# Shaping a minibinder against a head-tail adaptor protein

Our target was the head-tail adaptor protein from Rhodobacterales.

Target sequence: MAKRITAGSLTEAVAFDEPVQATGPGGAVTTVWPERHACRAQFIYARGSEVVEAARLEGRSTFKVRVRQCAAARSITTDWRMRDTRRGTEYAVIEVDAITDRQRVYIVVQSGRASG

Starting binder: GRHLVSRRRFRGFRKYVLIMFRFNANQELRNRPYDARLFQRYKAQLRRRINRAYRANPGASAEELVQLIAALGRQFTRAFVAEIRRERRRAARQ

Every structure and outcome I describe was computed from models of the binding interface, and none was measured.

## The binder's helices

The first variant changed glutamine 45 to arginine in the binder's second helix, where the glutamine had no lasting contact with the target. With this substitution, the target was predicted to be held about equally tightly. Arginine found no partner either, and the starting design remained the current lead.

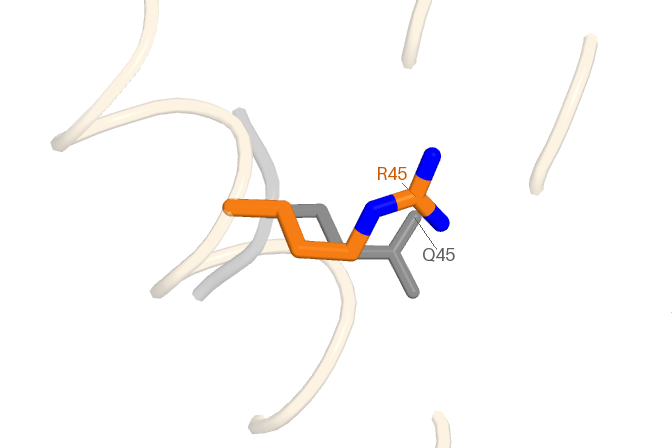
Glutamine 45 to arginine, with the old side chain gray and the new one orange; target residues, blue elsewhere, are too distant to appear. Only one of the repeated predictions is pictured each time, with dashes for its possible hydrogen bonds; the description keeps to bonds found in a majority of the models.

Next came methionine 20 to tryptophan in the first helix, where the methionine rested against target Ala92 and Gln110. My read of the prediction: probably a loss in affinity. The variant could not be placed reliably, so I can only guess that the ring was too bulky.

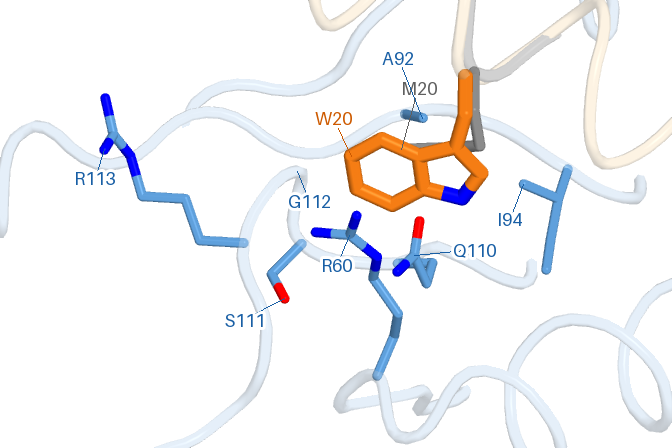
Methionine 20 to tryptophan, overlaid on the earlier pose, near target Ala92, Ile94 and Gln110.

Phenylalanine 13 to serine replaced a first-helix ring lying across target Glu50, Glu53 and Ala54. In the model, this variant bound less strongly than the current lead. Serine only grazed Ala54, suggesting that the ring's coverage of this target helix mattered.

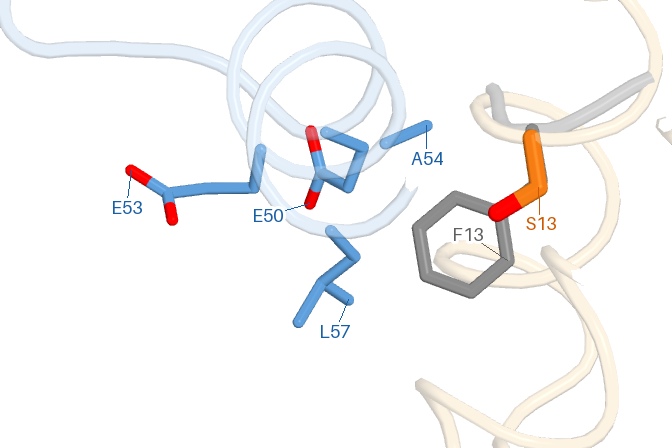
Phenylalanine 13 to serine, beside target Glu50, Glu53 and Ala54.

Asparagine 24 to arginine changed a first-helix residue that just brushed target Gly112. The computed call: better. Arg24 formed a salt bridge with target Glu58, despite the target's positive Arg60 nearby, and binder Arg22 gained one with target Asp79. Those charge pairs probably explained the gain, and this became the current lead.

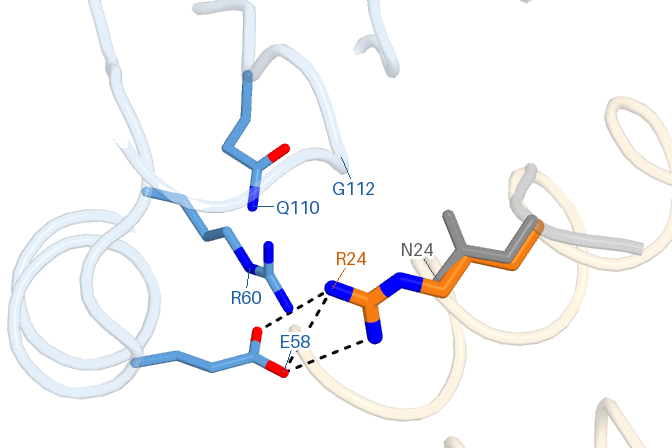
Asparagine 24 to arginine, with target Glu58, Arg60 and Gly112.

In the third helix, alanine 70 to arginine replaced a small side chain tucked against target Glu58. The substitution appeared severely detrimental to predicted binding. No dependable pose emerged; perhaps there was no room for arginine, however suitable its charge.

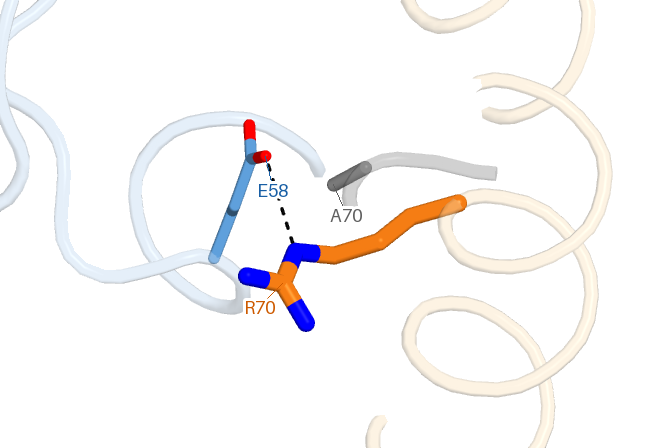
Alanine 70 to arginine, beside target Glu58.

Isoleucine 19 to methionine altered a first-helix contact with target Thr78 and Ile94. Had it been adopted, we would have expected the target to be held far more weakly. The pose was uncertain, but a flexible chain may have filled this spot less well than a branched one.

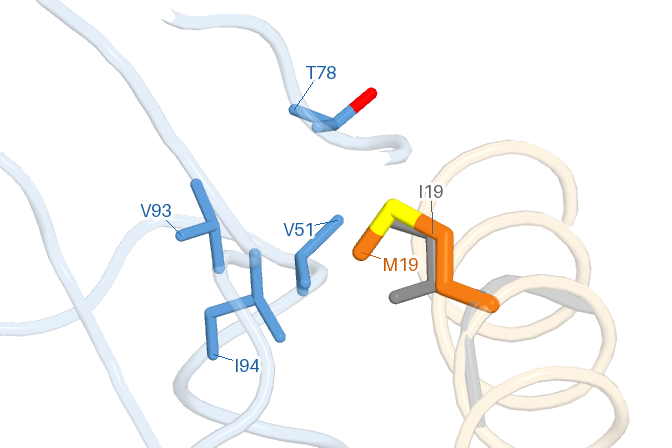
Isoleucine 19 to methionine, near target Val51, Thr78 and Ile94.

Methionine 20 to arginine revisited the contact with target Ala92 and Gln110. I read this prediction as a probable large loss in affinity. Arg20 made a salt bridge to target Glu58 and a hydrogen bond to Gln110, but left Ala92 and pressed against target Arg60. Repulsion and lost nonpolar packing probably outweighed the new bonds.

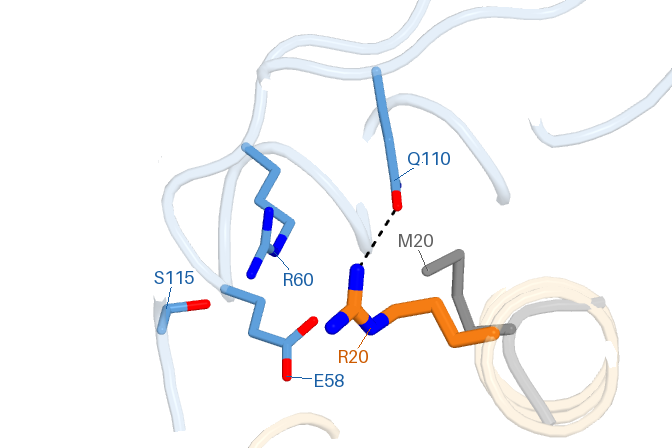
Methionine 20 to arginine, with the old binder overlaid on the new pose, near target Glu58, Arg60 and Gln110.

## Around the target's acidic helix

Phenylalanine 13 to tyrosine added a hydroxyl to the ring covering target Glu50, Glu53 and Ala54. The variant was modelled to bind about as strongly as the current lead. Tyrosine kept that packing and hydrogen-bonded to Glu53, while binder Arg22 lost its bridge to target Asp79, perhaps an even trade. The lead stayed unchanged.

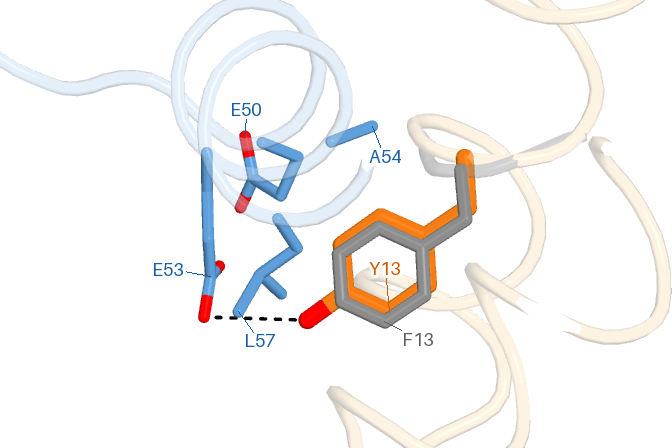
Phenylalanine 13 to tyrosine, alongside target Glu50, Glu53 and Ala54.

Glutamate 63 to leucine changed a third-helix residue that scarcely reached target Leu57. The prediction's verdict: worse. Leucine settled against Leu57, but binder Gln67 lost its hydrogen bond to that residue's backbone, and binder Arg22 lost packing against target Asp79. Those losses may have exceeded the gain.

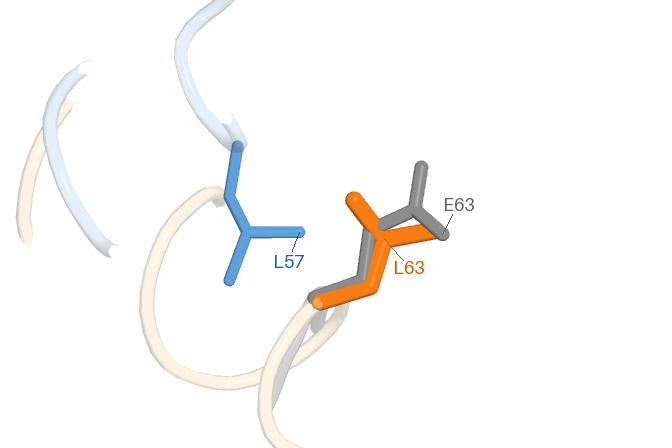
Glutamate 63 to leucine, next to target Leu57.

Arginine 24 to serine shortened the side chain paired with target Glu58. This looked harmful to computed binding. Serine had no stable contact, and the bridge from binder Arg22 to target Asp79 also disappeared, supporting the idea that these charge pairs had helped.

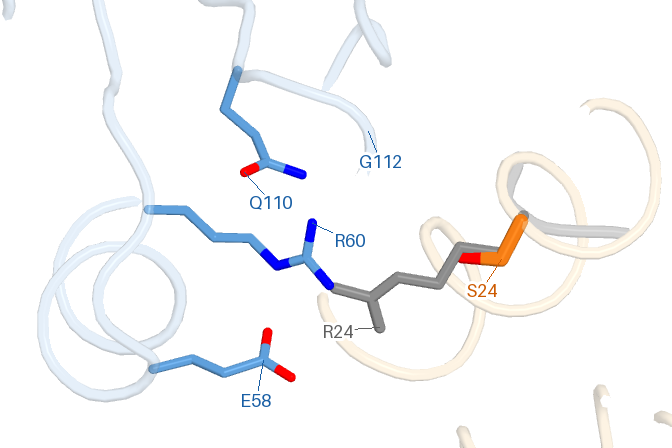
Arginine 24 to serine, with target Glu58, Arg60 and Gly112.

One variant combined methionine 20 to arginine, asparagine 26 to threonine and glutamate 63 to arginine. On the target, the methionine had contacted Ala92 and Gln110, the first-helix asparagine had hydrogen-bonded to Trp33, and the glutamate had skimmed Leu57. With all three in place, a weaker hold was predicted.

Thr26 touched Trp33 without the hydrogen bond, and Arg63 leaned on Leu57. Arg20 again approached target Arg60, while binder Arg24 lost its bridge to target Glu58. I suspect crowded positive charges, though the individual effects were not separated.

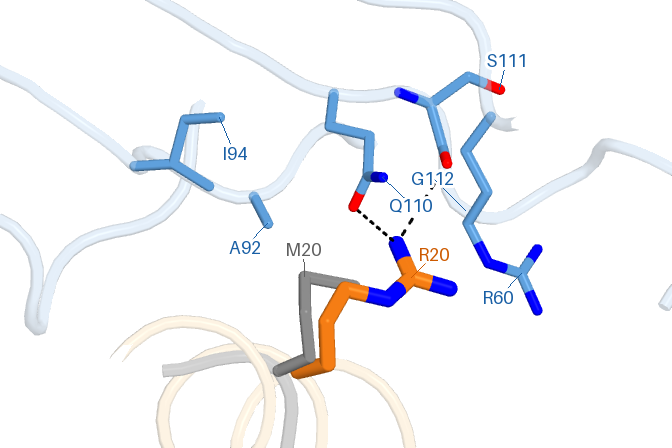
Methionine 20 to arginine, among target Arg60, Ala92, Gln110 and Ser111.

Another combined phenylalanine 13 to tyrosine, asparagine 26 to histidine and, in the binder's loop, arginine 32 to glutamate. The old residues had respectively covered the target's acidic helix, bonded to its Trp33 and grazed its Thr31. My reading of the model: probably a gain in affinity.

Tyr13 hydrogen-bonded to target Glu53, His26 lay against Trp33, and Glu32 brushed target Val29. Binder Arg24 also gained a hydrogen bond to the backbone of target Gly112. Tyrosine alone had made no difference, and I cannot credit any single substitution. All three entered the current lead.

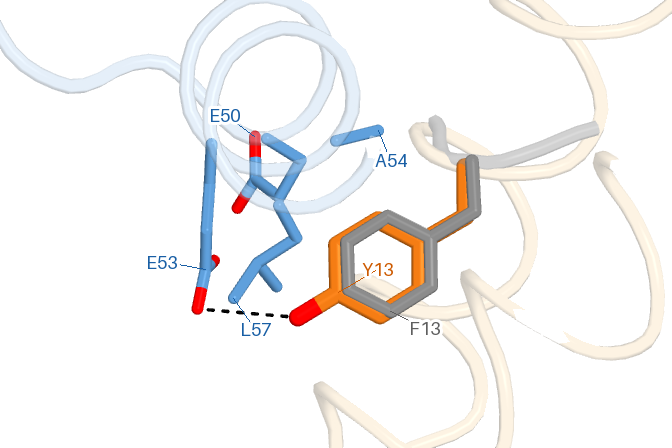
Phenylalanine 13 to tyrosine, shown with target Glu50, Glu53, Ala54 and Leu57.

## The binder's loop and the target's strands

Tyrosine 34 to lysine replaced a loop residue that hydrogen-bonded to target Gln21 and Thr31 and held target Val29 through packing and a backbone bond. This variant's computed binding was far weaker than the current lead's. Lysine kept no steady contact and the binder shifted, suggesting that the tyrosine had helped position the loop.

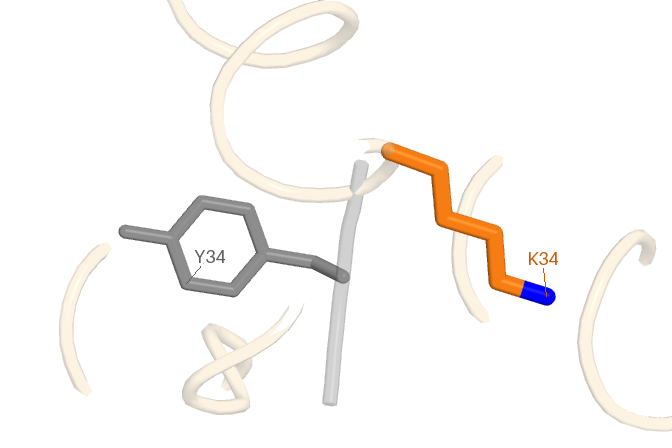
Tyrosine 34 to lysine, with the old binder overlaid on the new pose and no target residue near enough to draw.

Tyrosine 34 to methionine came with glutamate 63 to valine and arginine 78 to threonine. The tyrosine had those same strand contacts, while the two third-helix residues rested on target Leu57 and Gly116, respectively. The modelled call: no real difference.

Met34 only brushed target Gln21 and Thr31, Val63 kept Leu57, and Thr78 had no regular partner. Tyrosine thus seemed replaceable in this company, and lysine's charge may have been the earlier problem. None of these substitutions was kept.

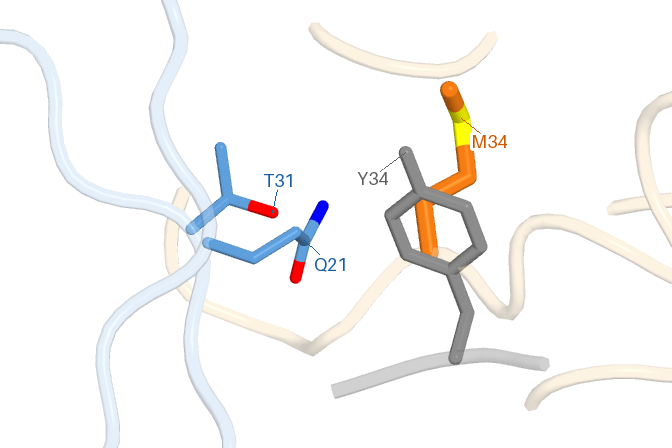
Tyrosine 34 to methionine, with the old binder overlaid on the new pose, beside target Gln21 and Thr31.

## The two ends of the binder's first helix

Arginine 9 to tyrosine replaced a residue that lay against target Glu50 and formed a salt bridge with Glu53. It appeared detrimental to predicted binding. Tyr9 contacted target Glu50 and Ala54, while binder Tyr13 left Glu50 and Glu53 and bonded to target Glu58. The lost bridge and displaced neighbour were plausible causes.

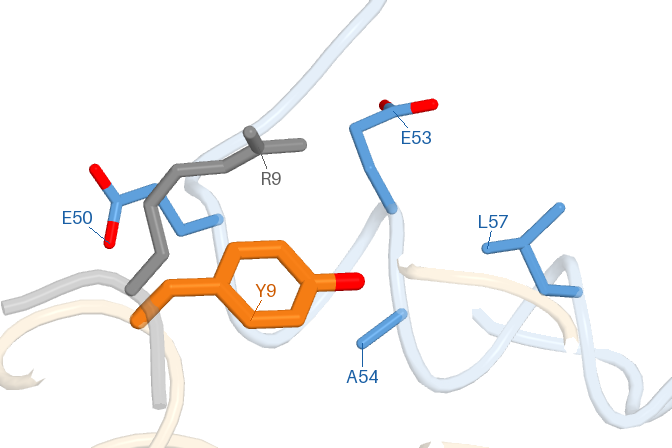
Arginine 9 to tyrosine, near target Glu50, Glu53 and Ala54.

Glutamine 27 to arginine changed a residue in faint contact with target Glu90, Gly112 and Arg113. With this substitution, the target was expected to be held more tightly, and it joined the current lead.

Arg27 itself only skimmed target Trp33 and Glu90. Binder Phe23 exchanged target Glu90 and Tyr91 for Trp33 and Asp79, and binder His26 gained a hydrogen bond to target Gln21. The benefit may therefore have been indirect.

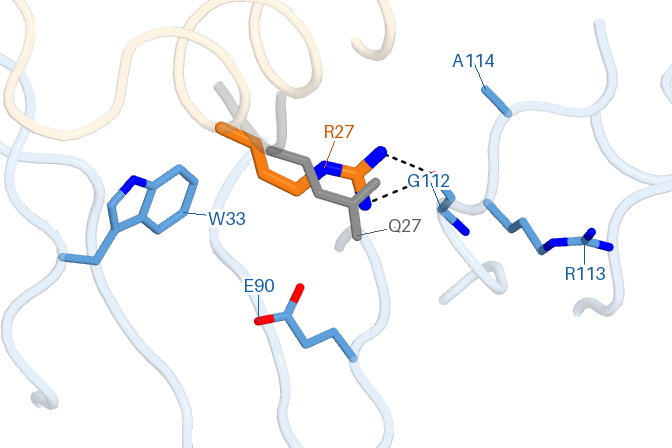
Glutamine 27 to arginine, with target Trp33, Glu90, Gly112 and Arg113.

Histidine 26 to threonine replaced the ring that bonded to target Gln21 and sat against Thr31 and Trp33. My read of the computation: probably lower affinity. Threonine retained only Trp33, and binder Phe23 lost target Trp33, Asp79 and Arg81 while regaining Tyr91. Histidine's longer reach may have supported this whole cluster.

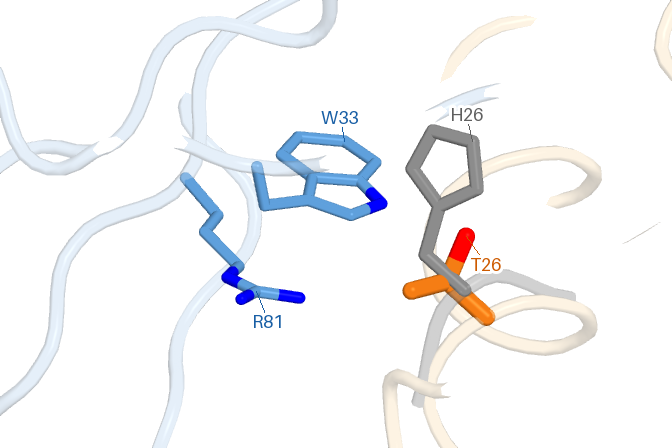
Histidine 26 to threonine, with the old binder overlaid on the new pose, near target Trp33 and Arg81.

Arginine 8 to tryptophan changed a residue that hardly reached target Glu50. The variant was predicted to bind less strongly than the current lead. Tryptophan made equally little contact, and distant binder Ala36 lost its packing against target Val29. The contacts offered no clear explanation.

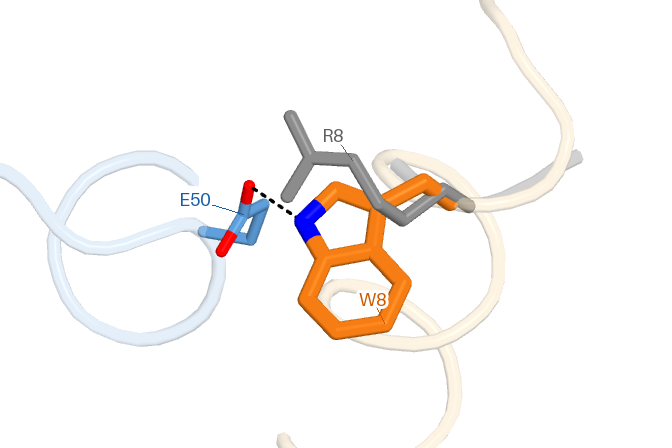
Arginine 8 to tryptophan, beside target Glu50.

## The interface as a whole

The best design carried phenylalanine 13 to tyrosine, asparagine 24 to arginine, asparagine 26 to histidine, glutamine 27 to arginine and arginine 32 to glutamate. Its interface was modelled with confidence, and its predicted binding was far better than the starting binder's.

Final binder: GRHLVSRRRFRGYRKYVLIMFRFRAHRELRNEPYDARLFQRYKAQLRRRINRAYRANPGASAEELVQLIAALGRQFTRAFVAEIRRERRRAARQ

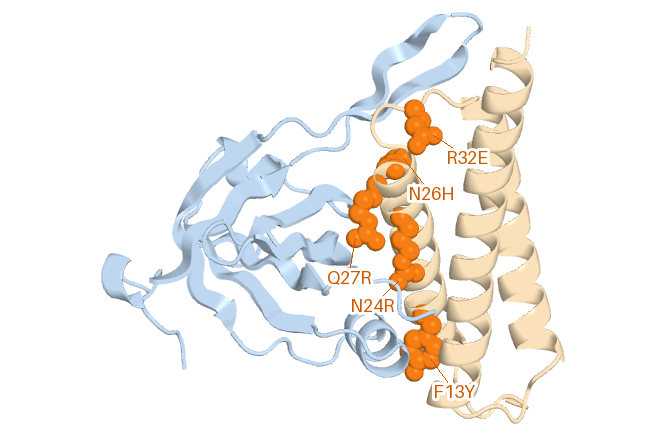
The final complex, with the target pale blue, the binder pale orange and the substituted side chains as orange spheres.

So what did this target want? Along its acidic helix, the predictions favored an aromatic ring at binder position 13, with arginines at 9 and 24 pairing with target Glu53 and Glu58. Against the target's Ile94 and Ala92, they favored moderately sized nonpolar side chains, isoleucine at 19 and methionine at 20. Around target Trp33 and the neighbouring strands, they favored histidine at 26, arginine at 27 and tyrosine at 34, although methionine at 34 was tolerated alongside other substitutions. Binder Tyr16, Phe23 and Arg74 also carried contacts but were never varied.

The predictions argued against tryptophan or arginine at 20, methionine at 19, lysine at 34, and short polar replacements at 13, 24 or 26. They also disfavored leucine at 63 and the aromatic replacements at 8 and 9. Even beside target Glu58, they strongly preferred alanine to arginine at binder position 70, so positive charge seemed to help only where it had room and left the existing packing largely intact.